# Side-chain swaps in a minibinder for a BFN domain-containing protein

The target is a BFN domain-containing protein from *Ornithobacterium rhinotracheale*.

Target sequence: MDLVKLSIRGISYSSANSEAYILILEEDETQKKIPIVIGNFEAQAIAMALEKDLSTPRPLTHDLFVTFIQRMNAKLKSVIIYKFHEGVFFSNLIFEKENGELFELDSRTSDAIALGLRVEAPIFAYQQVVQQAGVEFKIVEDEEVEEEESELDEIQDKIEQTIEEVIEEVANTPSPSDIRQKDMDEKTLAYSYKFIKETMDKLPFGNMSWGTFNNNDLEGLKNIAISHEDYEFAGMVVEELKRRENSK

Starting binder: SITVQLAFNTLLQQYRLEPQSEEDEEIFEELVENPERIVRLFTVGDFLPIEYRDDDGEIEPLPLPIRQ

Folding the sequences together gives this model.
Amino acid sequence: MDLVKLSIRGISYSSANSEAYILILEEDETQKKIPIVIGNFEAQAIAMALEKDLSTPRPLTHDLFVTFIQRMNAKLKSVIIYKFHEGVFFSNLIFEKENGELFELDSRTSDAIALGLRVEAPIFAYQQVVQQAGVEFKIVEDEEVEEEESELDEIQDKIEQTIEEVIEEVANTPSPSDIRQKDMDEKTLAYSYKFIKETMDKLPFGNMSWGTFNNNDLEGLKNIAISHEDYEFAGMVVEELKRRENSK
Amino acid sequence: SITVQLAFNTLLQQYRLEPQSEEDEEIFEELVENPERIVRLFTVGDFLPIEYRDDDGEIEPLPLPIRQ
């Protein structure tokens, strides 16, 4: 059985159904796209995992499950999409207990992805699942040539058109990792400096996260702090820049 | 992006985002009705600074406390 590694390419709206979204997975080696239709709450759970710079004051359900796994001294090792049947994807969560014993839990694929993303577990599928999913989304119709329209044919055409449009739209949209490479403008950096200064007294243990700022952002923050003669803040930024350089 | 809008909607549904002034409240209500204007979300401590696109296309910040 050959497993292939997948990455999240993006999420898009279904124009045919306002309550549905399309999650686009991408096979790492071939760049082949695998569309998965998901509901609104499933899309939200995945989107929250993709927003790496967000933290929440209380855990959401998938965050709570991750915390429980960790408190049991277990580890989510991988997600395996093992079956595609009648438009539905089936997944296993592969866990490792503290003693090294492995066990599997069956899961909806949307939940498995939401959990895997949170702990950076690899997402795999069997090669035949990827092939089968591609065939099902492309069986449109060699059979529909020159037939008179019917309600079922119109509905099927709309669904296929919507999926094709979403795949193309997502392919033309930057991936979540690409978005993180844009530099903040000077106005946003000035606001960030003011905001951090106003909240630092509320964070007595130094729980400041720098993850939202790339190195160019940090240089801008440093310069803004220096312009306000705030050398303590500038020093904190320099220390973070040094930490990043040493973490290569 | 759709991902940013989904994340914003999740925060709206599961937590309290409380504008700190009448001006911020007006902007916040506009973003709730027009979430496609949101460019970026991030968290600093207990706050959610939102970067959004105003009527002129400029990127502006909106700081919101996030609770519970």
């Amino acid at each position: 059985m050959d497993l292939v590694k997948l990455s999240i390419r993006g999420i898009s709206y279904s124009s045919a159904n306002s309550e549905a979204y399309i999650l686009i997975l991408e096979e790492d080696e071939t760049q082949k796209k695998i569309p998965i239709v998901i509901g609104n709450f499933e899309a939200q759970a995945i989107a929250m995992a993709l927003e790496k710079d967000l933290s929440t004051p209380r855990p959401l359900t998938h965050d709570l499950f991750v915390t429980f796994i960790q408190r049991m001294n277990a580890k989510l090792k991988s997600v395996i999409i093992y079956k595609f049947h009648e438009g539905v994807f089936f997944s296993n969560l592969i866990f490792e207990k503290e003693n090294g014993e492995l066990f599997e839990l069956d899961s909806r694929t949307s939940d498995a992805i939401a959990l895997g993303l949170r702990v950076e577990a690899p997402i795999f599928a069997y090669q035949q699942v990827v092939q089968q999913a591609g065939v099902e989304f492309k069986i449109v119709e060699d059979e529909e040539v020159e037939e008179e329209e019917s309600e079922l044919d119109e509905i099927q055409d709309k669904i296929e058109q919507t999926i094709e449009e979403v795949i193309e739209e997502v392919a033309n949209t930057p991936s979540p990792s690409d978005i993180r490479q844009k530099d903040m403008d000077e106005k946003t950096l000035a606001y960030s400096y003011k905001f951090i200064k106003e909240t630092m007294d509320k964070l007595p243990f130094g729980n400041m996260s720098w993850g939202t700022f790339n190195n160019n952002d940090l240089e801008g923050l440093k310069n803004i702090a220096i312009s306000h003669e705030d050398y303590e803040f500038a020093g904190m930024v320099v220390e973070e820049l040094k930490r990043r350089e040493n973490s290569k | 992006s759709i991902t940013v809008q989904l994340a914003f909607n999740t925060l709206l549904q599961q937590y309290r985002l409380e504008p700190q002034s009448e001006e911020d409240e007006e902007i916040f209500e506009e973003l709730v009705e027009n979430p496609e204007r949101i460019v970026r979300l991030f968290t600093v401590g207990d706050f959610l600074p939102i970067e959004y696109r105003d009527d002129d296309g400029e990127i502006e910040p909106l700081p919101l406390p996030i609770r519970q």

Every structure and outcome here is a computed prediction, with nothing measured at the bench.

## 1. Asp24Ala, Phe47Arg

With Asp24Ala and Phe47Arg, the binder underperforms badly in silico, so the starting design remains the current lead. Binder Phe47 lay against target Phe195 and Thr199, while Asp24 had no consistent partner. The variant cannot be placed reliably, leaving no new contacts to show which swap is responsible.

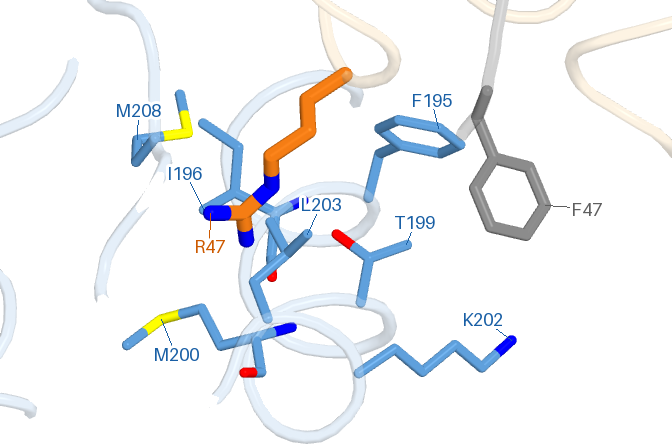
Phe47Arg overlaid on the earlier pose near target Phe195 and Thr199, with the old side chain gray, the new one orange and target residues blue. Dashes in these pictures mark polar contacts in a single prediction; the description keeps to bonds found in a majority of the models.

## 2. Gln13Glu, Val44Ile, Phe47Arg

Together, Gln13Glu, Val44Ile and Phe47Arg are predicted to strengthen binding, and this variant becomes the current lead. Binder Glu13 keeps the hydrogen bond to target Gln44. The larger Ile44 stays on target Phe195 and trades Ile196 and Met208 for Ser192 and Phe213, perhaps filling this mostly nonpolar patch better, though no swap is isolated. Binder Arg47 still meets target Phe195, so arginine is tolerated in this combination.

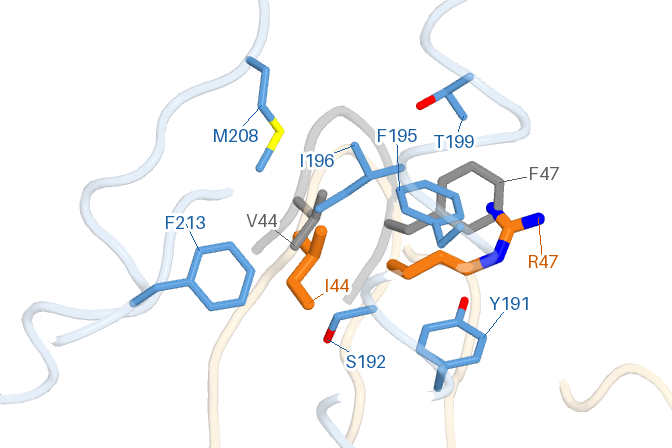
Val44Ile and Phe47Arg beside target Ser192, Phe195 and Phe213.

## 3. Leu48Glu, Ile66Leu, Gln68Leu

After Leu48Glu, Ile66Leu and Gln68Leu, predicted affinity falls sharply, and the current lead stands. The binder's new leucines preserve contact with target Pro57 and Arg58, but position 48 no longer grazes target Leu54. Binder Thr43 also leaves Leu54, and Arg40 loses its salt bridge to target Asp53. A new negative charge may unsettle this acidic loop.

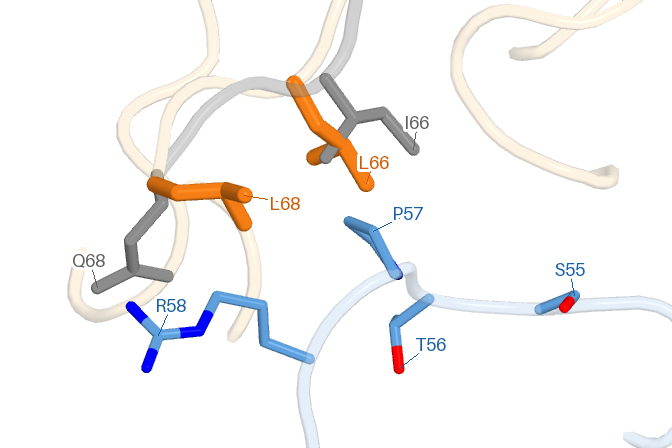
Gln68Leu and Ile66Leu near target Pro57 and Arg58.

## 4. Gly45Tyr, Gln68Glu

The Gly45Tyr and Gln68Glu variant greatly underperforms the current lead in silico and is dropped. Binder Gly45 skimmed target Phe195, and Gln68 rested on target Arg58; now no dependable pose emerges. The binder loop may need glycine's flexibility, but either swap could be at fault.

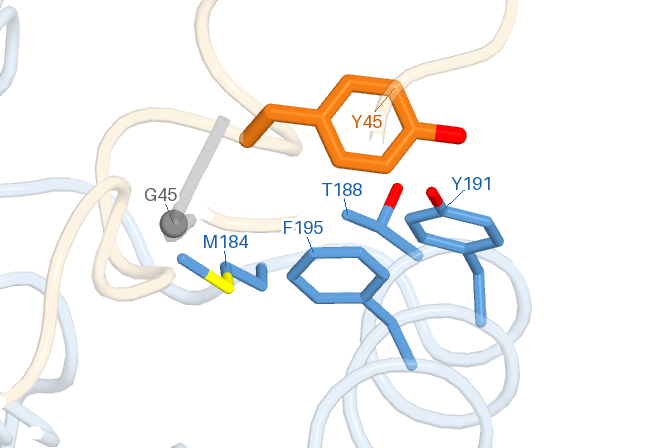
Gly45Tyr overlaid on the earlier pose near target Tyr191 and Phe195.

## 5. Thr3Tyr, Thr10Val, Glu13Met, Asp46Ile

Combining Thr3Tyr, Thr10Val, Glu13Met and Asp46Ile is predicted to weaken binding severely, and none is kept. Binder Thr3 touched target Ile11, Asp46 brushed target Phe195, and both Thr10 and Glu13 hydrogen-bonded to target Gln44. Valine and methionine are poor replacements for those polar groups, and tyrosine may crowd the helix, but the pose is too uncertain to check either idea.

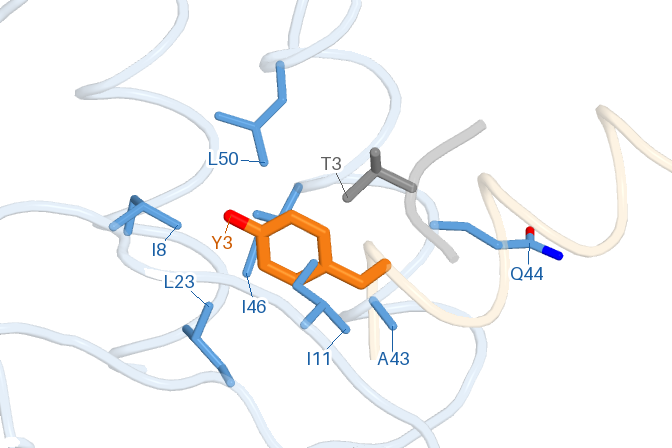
Thr3Tyr overlaid on the earlier pose near target Ile11, Ile46 and Leu50.

## 6. Val4Lys, Glu13Leu, Ile44Leu, Pro63Val

Val4Lys, Glu13Leu, Ile44Leu and Pro63Val leave predicted affinity about level, so the current lead stays. Binder Lys4 turns a faint contact with target Glu51 into a salt bridge, while Leu13 gives up the hydrogen bond to target Gln44. Binder Leu44 and Val63 still meet target Phe195 and Tyr191, respectively. Gains and losses may cancel, or each may matter little.

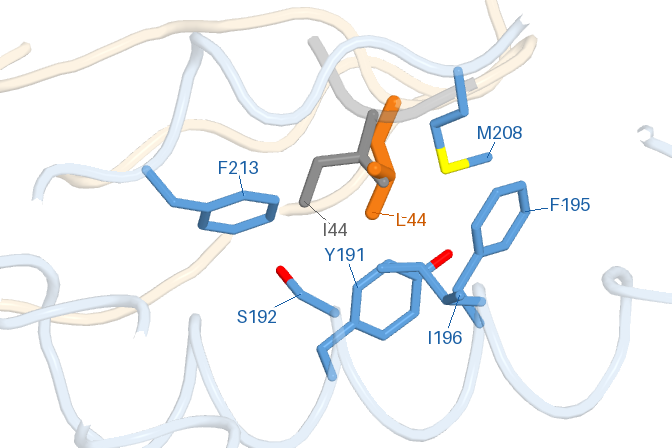
Ile44Leu among target Ser192, Phe195 and Ile196.

## 7. Leu17Tyr, Ile44Ala, Ile59Leu

With Leu17Tyr, Ile44Ala and Ile59Leu, predicted affinity falls steeply, and the variant is set aside. Binder position 17 has no stable contact before or after, and position 59 loses target Asp185. Ala44 gives up isoleucine's contacts with target Ser192, Phe195 and Phe213. Losing that packing is the likeliest cause, although the swap is not tested alone.

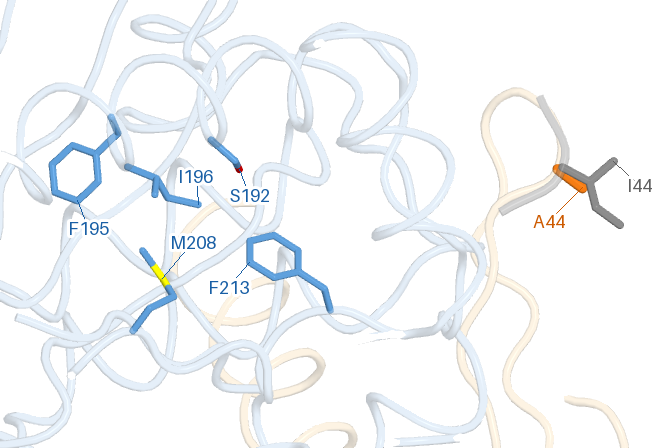
Ile44Ala facing target Ser192, Phe195 and Phe213.

## 8. Arg40Met, Leu41Lys, Ile44Ala, Leu48Ile

A variant carrying Arg40Met, Leu41Lys, Ile44Ala and Leu48Ile underperforms heavily in silico and is discarded. In the current lead, binder Arg40 pairs with target Asp53, while Leu41 and, faintly, Leu48 touch target Leu54. The variant has no trustworthy pose. Removing the salt bridge, putting a charge beside Leu54 and again shortening binder position 44 could all contribute.

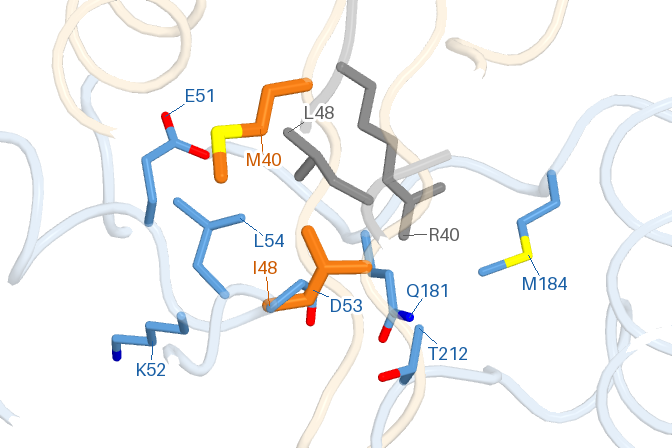
Arg40Met and Leu48Ile overlaid on the earlier pose near target Asp53 and Leu54.

## 9. Arg40Gln, Pro49Val

With Arg40Gln and Pro49Val, predicted affinity rises, making this the current lead. Binder Gln40 gives up the salt bridge to target Asp53, lies against Lys182 and hydrogen-bonds to the backbone of Asp183. Binder Val49 touches target Tyr191 as proline did. Valine generally suits a strand better than proline, which may help, but the contacts alone do not explain the gain.

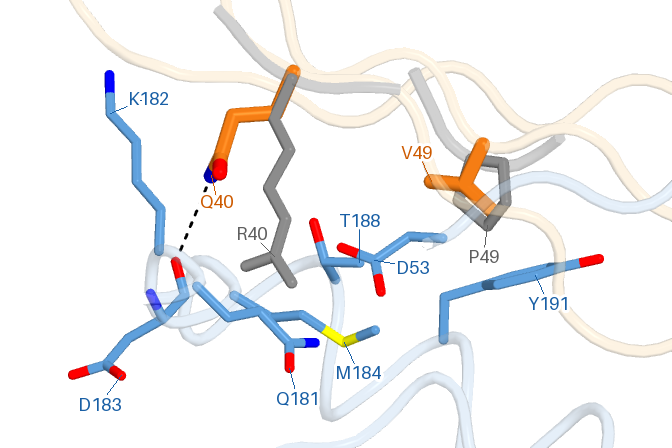
Arg40Gln and Pro49Val with target Asp53, Lys182, Asp183 and Tyr191.

## 10. Leu6Pro, Glu51Ile

The binder swaps Leu6Pro and Glu51Ile are predicted to weaken binding greatly, and neither carries forward. Leu6 nestled among target Ile11, Tyr21, Ala43, Gln44 and Ala47, while binder Glu51 hydrogen-bonded to target Thr188 and the Asp185 backbone. No convincing complex results. Proline probably disturbs the helix and removes leucine's packing, though the lost polar group may also count.

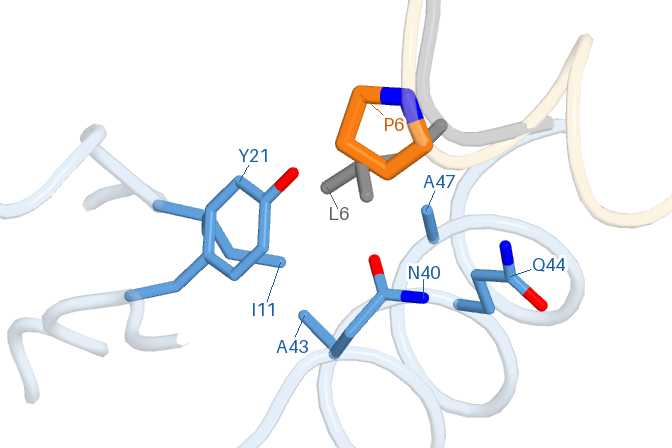
Leu6Pro overlaid on the earlier pose among target Ile11, Tyr21 and Ala47.

## 11. Thr3Ala, Phe42Lys

Given Thr3Ala and Phe42Lys, the binder underperforms in silico, and the current lead holds. Binder Ala3 only grazes target Ala47, Leu50 and Glu51, where threonine sat closely. Binder Lys42 retains target Asp53 and Met184 and adds a hydrogen bond to the Lys182 backbone, but Gln40 loses its bond to target Asp183. The new bond apparently cannot offset the losses.

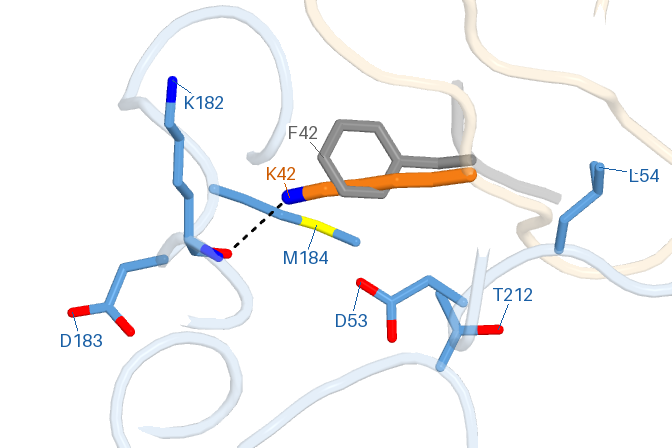
Phe42Lys beside target Asp53, Lys182 and Met184.

## 12. Leu11Trp, Leu41Tyr, Gly45Ile, Pro61Glu

Under Leu11Trp, Leu41Tyr, Gly45Ile and Pro61Glu, predicted affinity falls far below that of the current lead, which stays. Binder Trp11 reaches beyond target Met48 to Leu54 and Thr56, and Ile45 spreads along the target's Phe195 helix. However, binder position 41 leaves target Leu54, position 61 leaves target Thr188, and Thr43 loses its backbone pairing with target Asp53. The added bulk may displace the binder strand even as it creates contacts.

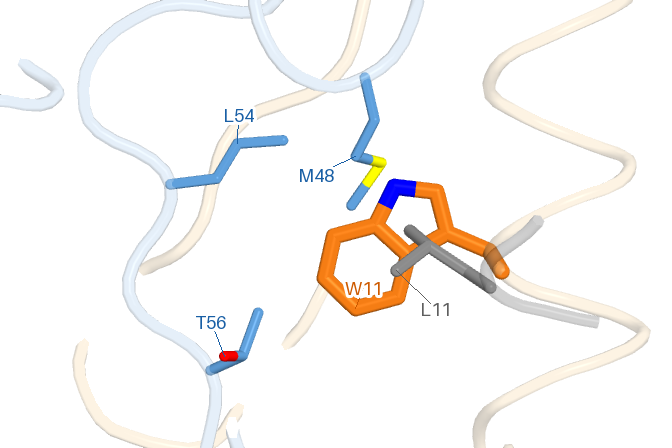
Leu11Trp against target Met48, Leu54 and Thr56.

## 13. Thr3Ser, Phe42Ile, Thr43Leu, Pro63Thr

Thr3Ser, Phe42Ile, Thr43Leu and Pro63Thr are predicted to weaken binding drastically and are not retained. Binder Thr3 met target Ala47, Phe42 met target Met184, and Pro63 met target Tyr191. Binder Thr43 hydrogen-bonded to the target backbone at Asp53 and Ser55. Leucine lacks threonine's hydroxyl and may fit this loop poorly, but without a reliable pose the cause stays open.

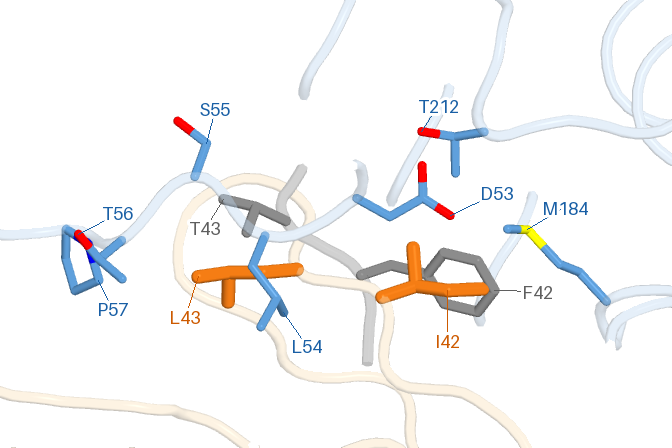
Thr43Leu and Phe42Ile overlaid on the earlier pose near target Asp53, Ser55 and Met184.

## 14. Val4Arg, Tyr15His, Arg47Tyr, Gln68Ser

The combination of Val4Arg, Tyr15His, Arg47Tyr and Gln68Ser underperforms by a wide margin in silico, leaving the current lead in place. Binder Arg4 gains salt bridges to target Glu51 and Asp53, and Tyr47 hydrogen-bonds to target Glu198. Yet binder His15 loses tyrosine's hydrogen bonds to target Thr56 and the Arg58 backbone, along with its Leu60 contact, and binder Ser68 lets go of Arg58. Contact with that loop seems to matter more than the added charge pairs.

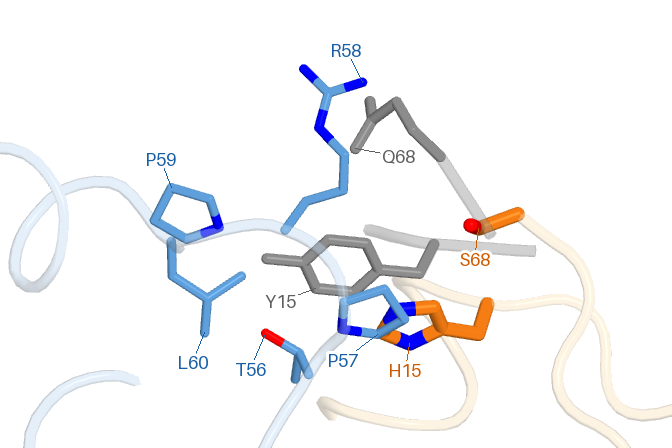
Tyr15His and Gln68Ser along target Thr56, Arg58 and Leu60.

## 15. Gln40Arg, Glu51Thr, Glu60Gln, Pro65Ile

With Gln40Arg, Glu51Thr, Glu60Gln and Pro65Ile, the variant outperforms the current lead in silico and replaces it. Binder Arg40 restores the salt bridge to target Asp53, touches Arg180 and bonds to the Thr212 backbone. Binder Thr51 rests on target Thr188 without glutamate's hydrogen bonds, Gln60 exchanges a salt bridge for a hydrogen bond to target Lys187, and position 65 still has no regular partner. Since an earlier gain came with removing Arg40, its value may depend on the accompanying swaps.

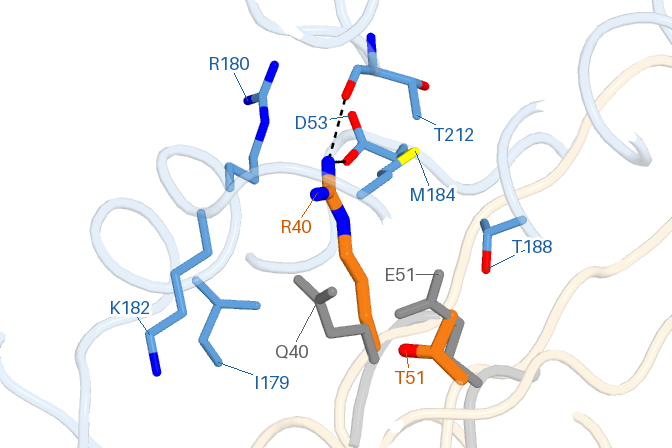
Gln40Arg and Glu51Thr with target Asp53, Arg180, Thr188 and Thr212.

## What the target wants from a binder

Variant 15 is the overall best and far outperforms the start in silico. It carries Gln13Glu, Val44Ile, Phe47Arg, Pro49Val, Glu51Thr, Glu60Gln and Pro65Ile, and its interface is predicted with confidence.

Final binder: SITVQLAFNTLLEQYRLEPQSEEDEEIFEELVENPERIVRLFTIGDRLVITYRDDDGEIQPLPLIIRQ

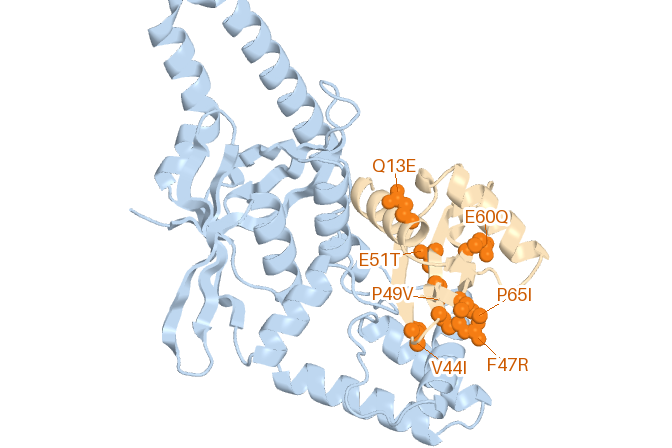
The final complex, with the target pale blue, the binder pale orange and side chains that differ from the start as orange spheres.

Because the swaps come in groups, preferences at single positions are inferences. On the binder's first helix, the predictions favor nonpolar Ile2 and Leu6 against target Ile11 and Tyr21, with a compact threonine at position 3. Just beyond the helix, they favor Tyr15, which offers both packing and hydrogen bonds to the target loop from Thr56 to Leu60.

On the binder strands, they favor Leu41 against target Leu54, aromatic Phe42 against target Met184, and Thr43 paired with the target backbone. Binder position 44 appears to want an aliphatic side chain the size of isoleucine or leucine against target Phe195, followed by a small, flexible Gly45. Binder position 40 accepts arginine or glutamine, both hydrogen-bond donors.

The predictions disfavor variants that put proline in the first helix, shrink binder position 15 or 44, or place charge or extra bulk beside target Leu54. They favor preserving the existing packing and backbone hydrogen bonds over adding salt bridges or larger side chains at their expense.